# Side-chain swaps in a minibinder against a glutaredoxin-like domain

The target was a glutaredoxin-like domain (DUF836) from Pseudomonadota.

Target sequence: MHFTLYSRSYCHLCQDMLDALQLLQTPEKPFTVEVIDIDDSADATLLARFDELVPVLYGALAQPELCHYFLDEAAVRHYLAQGK

Starting binder sequence: GPNVRVAVREVPQGLVIFIRDRGRRIMVPFPADEERVVYEIGDYRITADRRTGTIEVFRYSTGETFVHRIEDVEVR

Co-folded model of the target and the binder:
């Protein structure tokens, strides 16, 4: 299972979401996380997409976001339950 | 290496490896019962190996490899 977190520097909400996500790590449901800084990415469209919206958390990128601003633990656990 | 930073966090099930490179941060688990793990995430292949005691980060876009000793990385 893999998560993508869109973030930016000097963002307390962004760090809070990442910290909350890390607390959900278990041996039974291992996952990886990639944190992408929308101001420092090769994809120039990220700033237009996510300005004023970070942090934004995705599971599958083809699916809707799981949450933004604050971690939605129920949404994350539901996504993890689909895993493998 | 000065371009790719690596840290670990000790957790009951093993380690969580943190990788930072420019505007990217990656978190991957390294369970205590695994000798070796390999992850391919974004521009990177991450190899952690208890026999060699190393975390290797390969950056696909540049072909560069950065090797860190597990005992030498920052603990978070």

All structures and binding outcomes described here were computed, and none was measured.

1. In the Ile26Trp variant, predicted binding was diminished relative to the starting design, which remained the parent. At this position in binder strand 3, both side chains rested against target Glu34. Tryptophan found no new partner, while binder Arg24 lost its packing against target Glu34 and Ile36, and binder Ile41 lost contact with Glu34. The bulky indole may have displaced its neighbours.

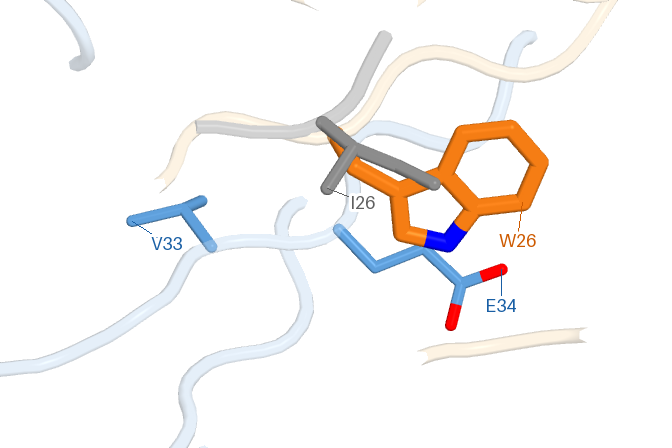
Ile26Trp beside target Val33 and Glu34, with the old side chain in gray, the new one in orange and target residues in blue. The close-ups each come from a single predicted structure, whose polar contacts are dashed; the text counts only contacts that most of the models share.

2. The swap Pro29Phe was made in strand 3, and predicted binding improved. Proline had touched target Phe31, whereas phenylalanine lay against the target loop at Gln25, Thr26 and Pro27. Binder Arg9 and Val16 also reached target Gln22, and binder Met27 reached target Leu21, although binder Arg24 lost some packing. The aromatic ring probably gave the loop a broader surface to rest on. This variant became the parent.

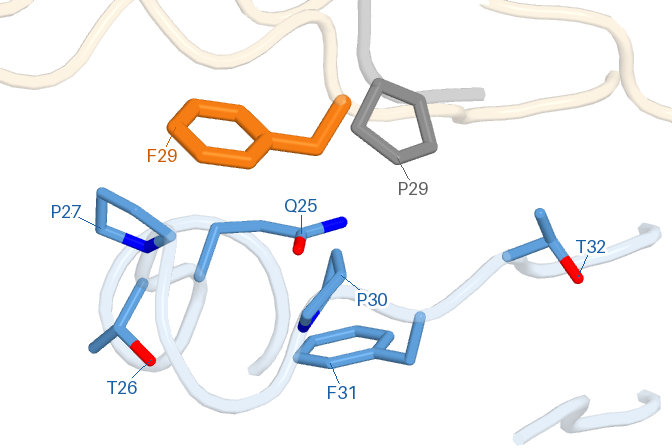
Pro29Phe with target Gln25, Thr26, Pro27, Pro30, Phe31 and Thr32.

3. Once the binder acquired Phe18Met and Val28Phe, the complex was predicted to be less stable. Binder residue 18, in strand 2, shifted from target Gln22 to Leu18, and binder Arg9 also lost Gln22. Binder Val28 had packed against target Thr32, but the larger phenylalanine only grazed Gln25, Phe31 and Thr32. Either swap could have caused the decline, and neither was kept.

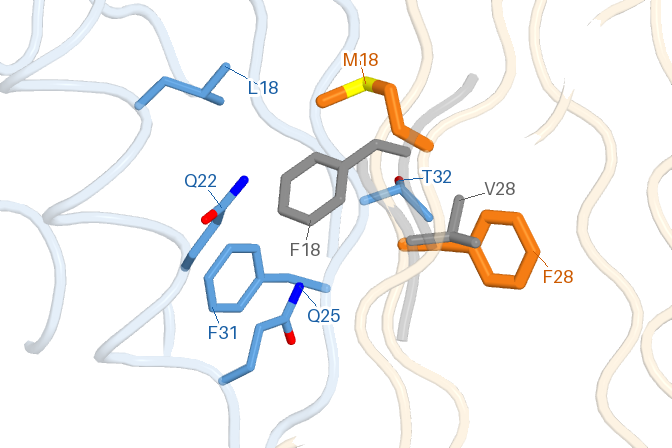
Val28Phe and Phe18Met with target Leu18, Gln22, Gln25, Phe31 and Thr32.

4. When Val28Ala and Gly42Glu were applied, predicted binding stayed about flat. Alanine made only glancing contact around target Thr32, and binder Arg9 and Phe18 lost target Gln22. The new loop glutamate touched target Glu34, where glycine had made no lasting contact, but brought two negative charges together. Added packing may have offset the losses and repulsion. The parent was retained.

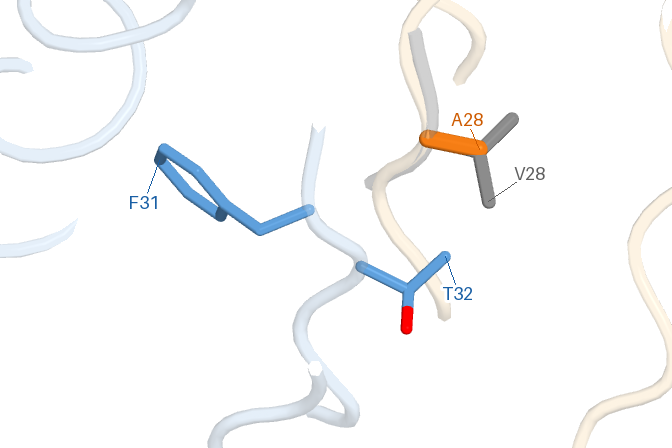
Val28Ala with target Phe31 and Thr32.

5. The variant carrying Arg24Ile and Met27Leu was predicted to lose much of its affinity and was dropped. In the parent, binder Arg24 formed a salt bridge with target Glu34, while binder Met27 lay among target Leu18, Leu21, Gln22 and Val33 and shared a backbone hydrogen bond with Val33. The variant could not be placed reliably on the target. Loss of the charge, a poor fit of branched leucine, or both may have been responsible.

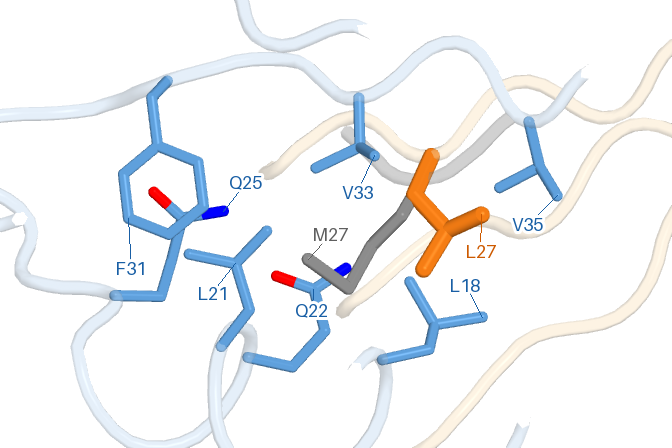
Met27Leu among target residues including Leu18, Leu21, Gln22 and Val33.

6. Compared with the parent, Val11Ile and Met27Gln produced tighter predicted binding. Glutamine kept the contact with target Leu18 and the backbone bond to Val33, and traded methionine's other packing for a hydrogen bond to target Gln22, a natural partner for an amide. In a binder loop, Ile11 reached target Gln25, which the shorter valine had not. Binder Arg9 left target Gln22 for a salt bridge with Asp19, and target Pro27 gained binder Asp33 as a contact while losing Gln13 and Phe29. The swaps' contributions could not be separated, and both entered the new parent.

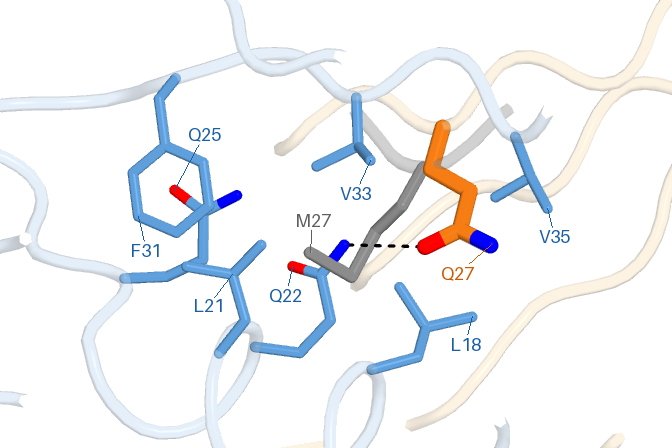
Met27Gln among target residues including Leu18, Gln22, Gln25 and Val33.

7. In the variant with Arg9Gly and Phe29Arg, predicted binding was greatly diminished, and the parent stood. No dependable binding arrangement emerged. Glycine removed the strand 1 side chain that had paired with target Asp19, and arginine put a flexible, charged group where the ring had covered target Gln25, Thr26 and Pro30. Either loss could have unsettled the interface.

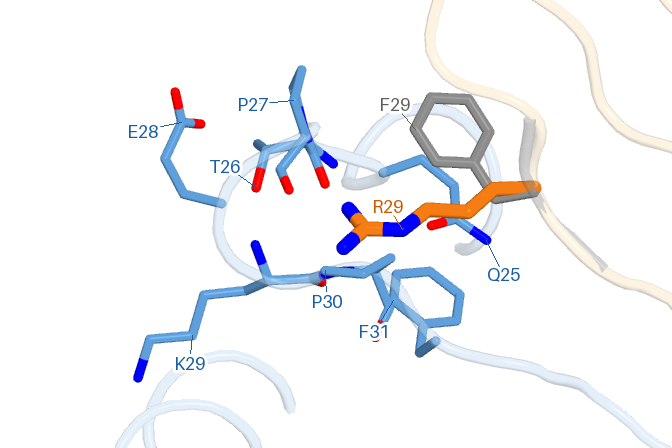
Phe29Arg, with the variant laid onto the parent's pose, beside target residues Gln25 through Phe31.

8. The swaps Arg24Ile and Ile41Val were made, and predicted binding declined. Isoleucine could not replace the salt bridge to target Glu34 and made no persistent contact. In strand 4, the smaller valine touched target Thr32 instead of His2, and binder Gln13 lost its hydrogen bond to the backbone of target Gln25. Both variants containing Arg24Ile had fared worse, which suggested, without isolating it, a role for the salt bridge. Neither swap was kept.

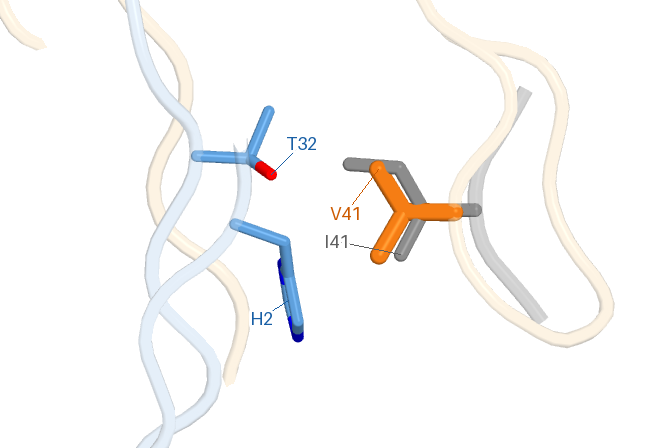
Ile41Val with target His2 and Thr32.

9. Once the binder acquired Val16Met, the complex was predicted to be far less stable, and the swap was discarded. The valine in strand 2 had sat against Gln22 on the target helix, whereas the variant had no well-defined position on the target. This single swap suggested that the site had little room for a longer side chain, or relied on valine's preference for strands.

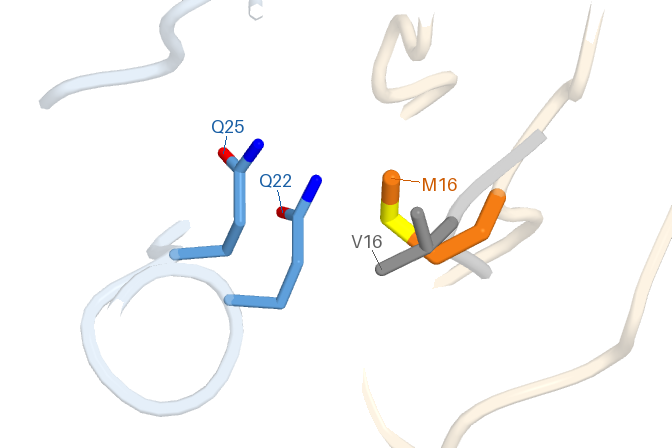
Val16Met with target Gln22 and Gln25.

10. When Arg25Trp and Phe29Tyr were applied, predicted binding went down. Tryptophan kept the backbone hydrogen bond to target Val35 and added packing there. Tyrosine met the same target residues as phenylalanine, Gln25, Thr26 and Pro30, and binder Gln13 gained packing against target Gln25. These contacts did not explain the decline. The parent was unchanged.

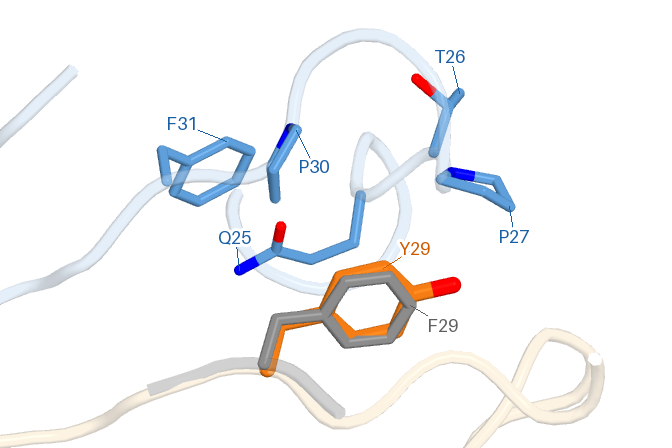
Phe29Tyr with target Gln25, Thr26, Pro27, Pro30 and Phe31.

11. The variant carrying Phe29Ala and Ile41Asn was predicted to lose affinity and was set aside. The binder docked differently: its residue 29 left the target loop for Leu13, and its residue 41 left target His2 for Tyr10. Removing two hydrophobic contacts at once probably left too little to hold the original arrangement.

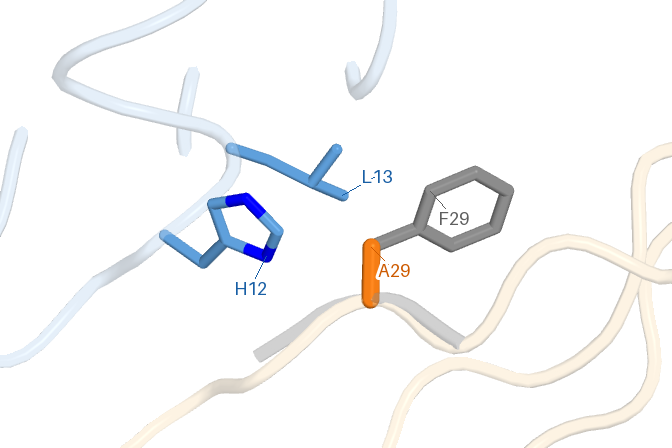
Phe29Ala, with the parent laid onto the new pose, beside target His12 and Leu13.

12. Compared with the parent, Arg25Met and Phe29Trp produced much looser predicted binding, and neither was kept. The binder's placement became uncertain. Binder Arg25 had bonded to target Val35 through its backbone, which methionine could in principle also do. The indole may have been too large for the site at target Gln25, Thr26 and Pro30, although loss of the arginine could also have mattered.

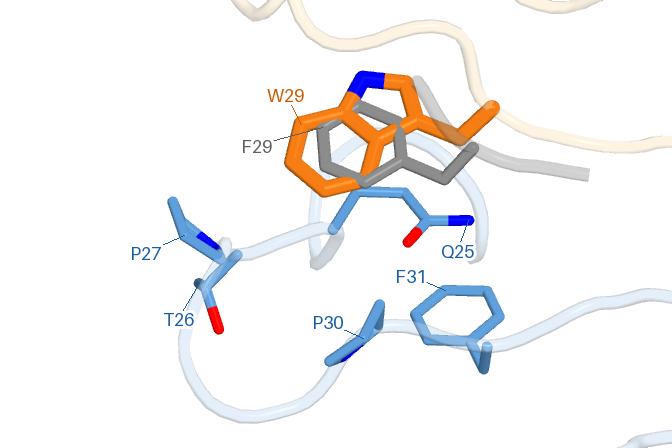
Phe29Trp with target Gln25, Thr26, Pro27, Pro30 and Phe31.

13. In the Arg25Tyr variant, predicted binding was diminished. Tyrosine preserved the backbone bond to target Val35 and leaned on Leu18 and Val35, while binder Gln27 gained packing with target Val33. However, binder Ile11 and Gln13 lost their contacts with target Gln25, and binder Ile26 lost target Glu34. Accommodating the ring may have shifted the binder enough to outweigh the local gain. The parent kept its arginine.

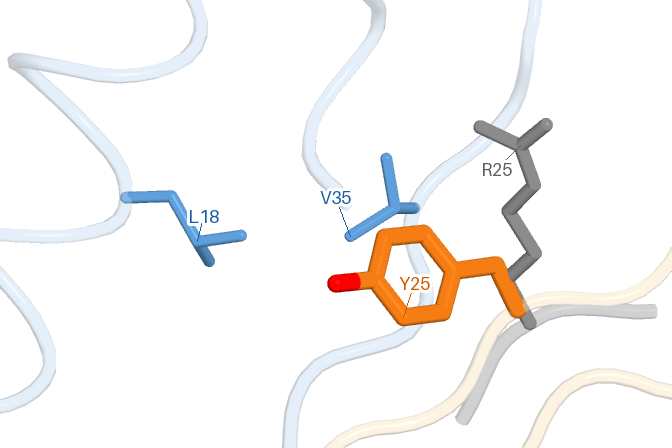
Arg25Tyr with target Leu18 and Val35.

14. The swaps Phe29Trp and Pro31Leu were made, and predicted binding declined sharply. In the parent, both positions met the same target loop, binder Phe29 at Gln25, Thr26 and Pro30, and binder Pro31 at Pro27. No trustworthy complex was obtained for the variant. Enlarging both residues and removing proline's rigidity may have spoiled that fit. Both swaps were dropped.

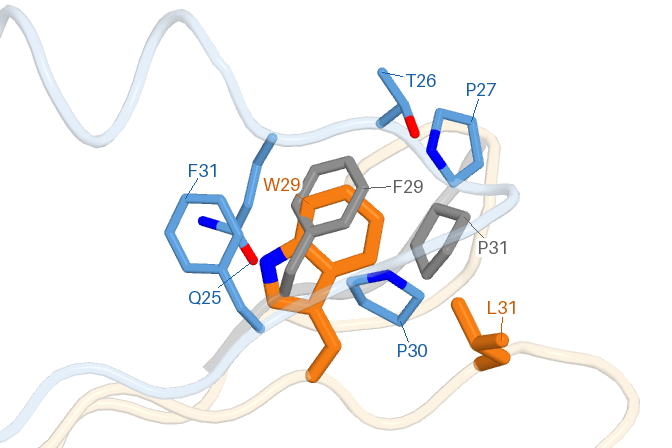
Phe29Trp and Pro31Leu with target Gln25, Thr26, Pro27, Pro30 and Phe31.

15. Once the binder acquired Ala32Arg and Ile70Met, the complex was predicted to be more stable. Both positions lay in binder loops, and neither made sustained contact with the target before or after. The only change at the interface was that binder Asp33 no longer touched target Pro27, so the contacts did not account for the gain. This variant became the parent.

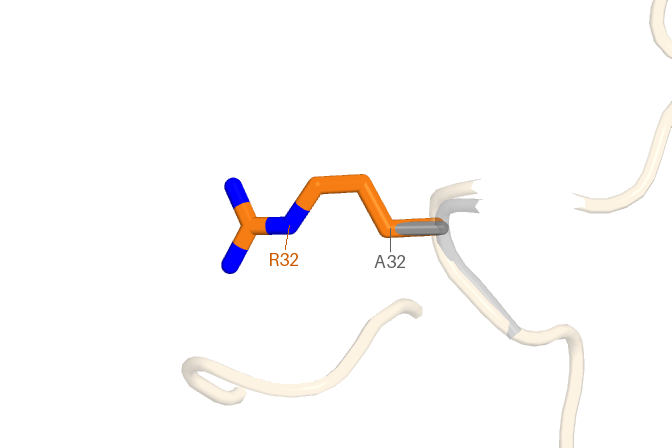
Ala32Arg, with no target residue near enough to be drawn.

16. When Phe29Val and His68Phe were applied, predicted binding went down steeply. The binder took up another pose, with its Val29 against target Leu13, away from the loop. Binder residue 68, in strand 7, had no stable target contact in either form. Loss of the ring at position 29 was therefore the likelier cause, though it was not tested alone. The parent was retained.

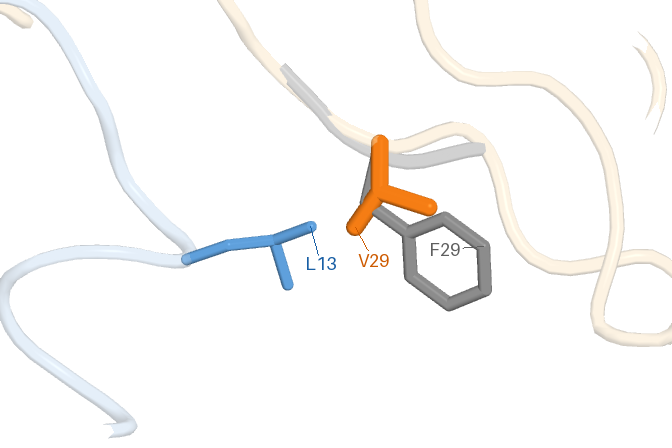
Phe29Val, with the parent laid onto the new pose, beside target Leu13.

17. The variant carrying Gln27Met and Phe29Ser was predicted to lose much of its affinity and was not kept. Binder residue 27 abandoned target Leu18, Gln22 and Val33 for Arg8, Cys11, Glu52 and Val54, with backbone bonds to Tyr10 and His12. Binder Ser29 lay against target Leu13. Methionine had suited the original site in earlier parents, so the small, polar serine more probably drove the move.

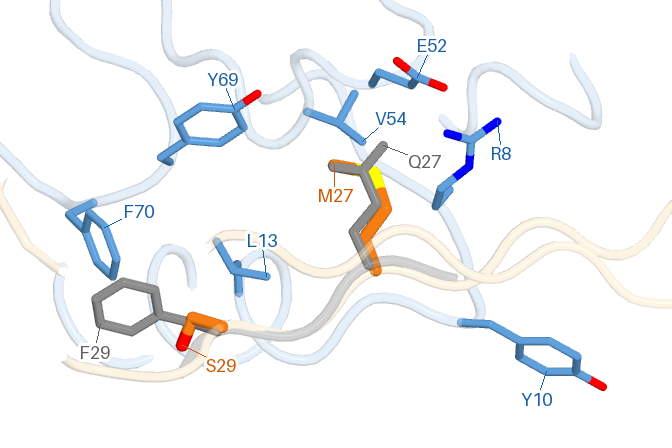
Gln27Met and Phe29Ser, with the parent laid onto the new pose, near target residues including Arg8, Tyr10, Leu13, Glu52 and Val54.

18. Compared with the parent, Phe29Leu and Asp49Ser produced much looser predicted binding, and the parent stood. The variant did not settle into a credible pose. Leucine is hydrophobic but lacks the flat face that had probably suited target Gln25, Thr26 and Pro30. Binder Asp49, in strand 5, had no regular target contact, although an effect on the binder's own fold could not be excluded.

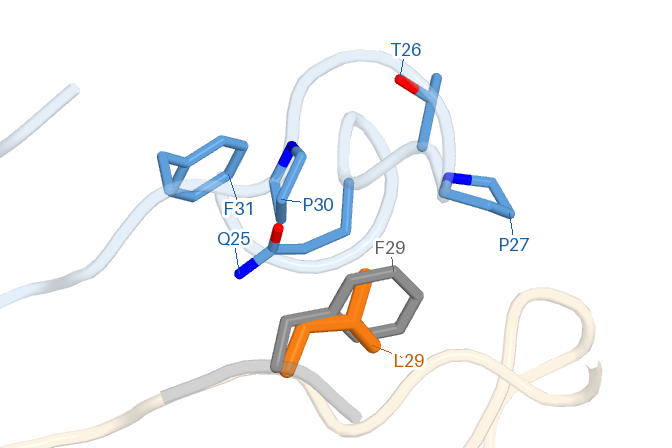
Phe29Leu with target Gln25, Thr26, Pro27, Pro30 and Phe31.

The best design was variant 15, which carried Val11Ile, Met27Gln, Pro29Phe, Ala32Arg and Ile70Met. It was predicted to bind far better than the starting design, and its interface was modelled with confidence.

Final binder sequence: GPNVRVAVREIPQGLVIFIRDRGRRIQVFFPRDEERVVYEIGDYRITADRRTGTIEVFRYSTGETFVHRMEDVEVR

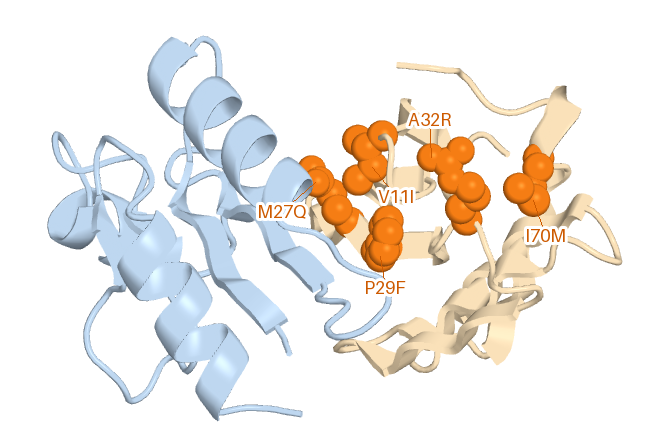
The whole final complex, with the target in pale blue, the binder in pale orange and side chains that differ from the start as orange spheres.

The predictions favored a binder whose strand 3 paired with a target strand, through backbone bonds from binder Arg25 to target Val35 and from binder Gln27 to target Val33. Alongside this pairing, binder Ile26 met target Glu34, binder Val28 and Tyr39 met target Thr32, and binder Ile41 met target His2 and Thr32. Positive side chains at binder positions 9 and 24 complemented target Asp19 and Glu34, respectively.

At the target helix, the favored design offered a compact valine at position 16 and a hydrogen-bonding glutamine at 27, both against target Gln22. The target loop that follows was best served by phenylalanine at binder position 29, the only swap to improve predicted binding alone. It was supported by binder Ile11 against target Gln25, binder Pro31 against target Pro27, and binder Gln13 bonding to the backbone of target Leu23 and Gln25. Binder Arg32 and Met70 were favored as a pair, for no evident reason.

The predictions argued against methionine at binder position 16, aromatic bulk at 25 or 26 and, less directly, removal of either salt bridge. They also argued for keeping Phe29: although each replacement came with a second swap, every variant that exchanged it for a smaller, larger or more polar residue was predicted to bind less well.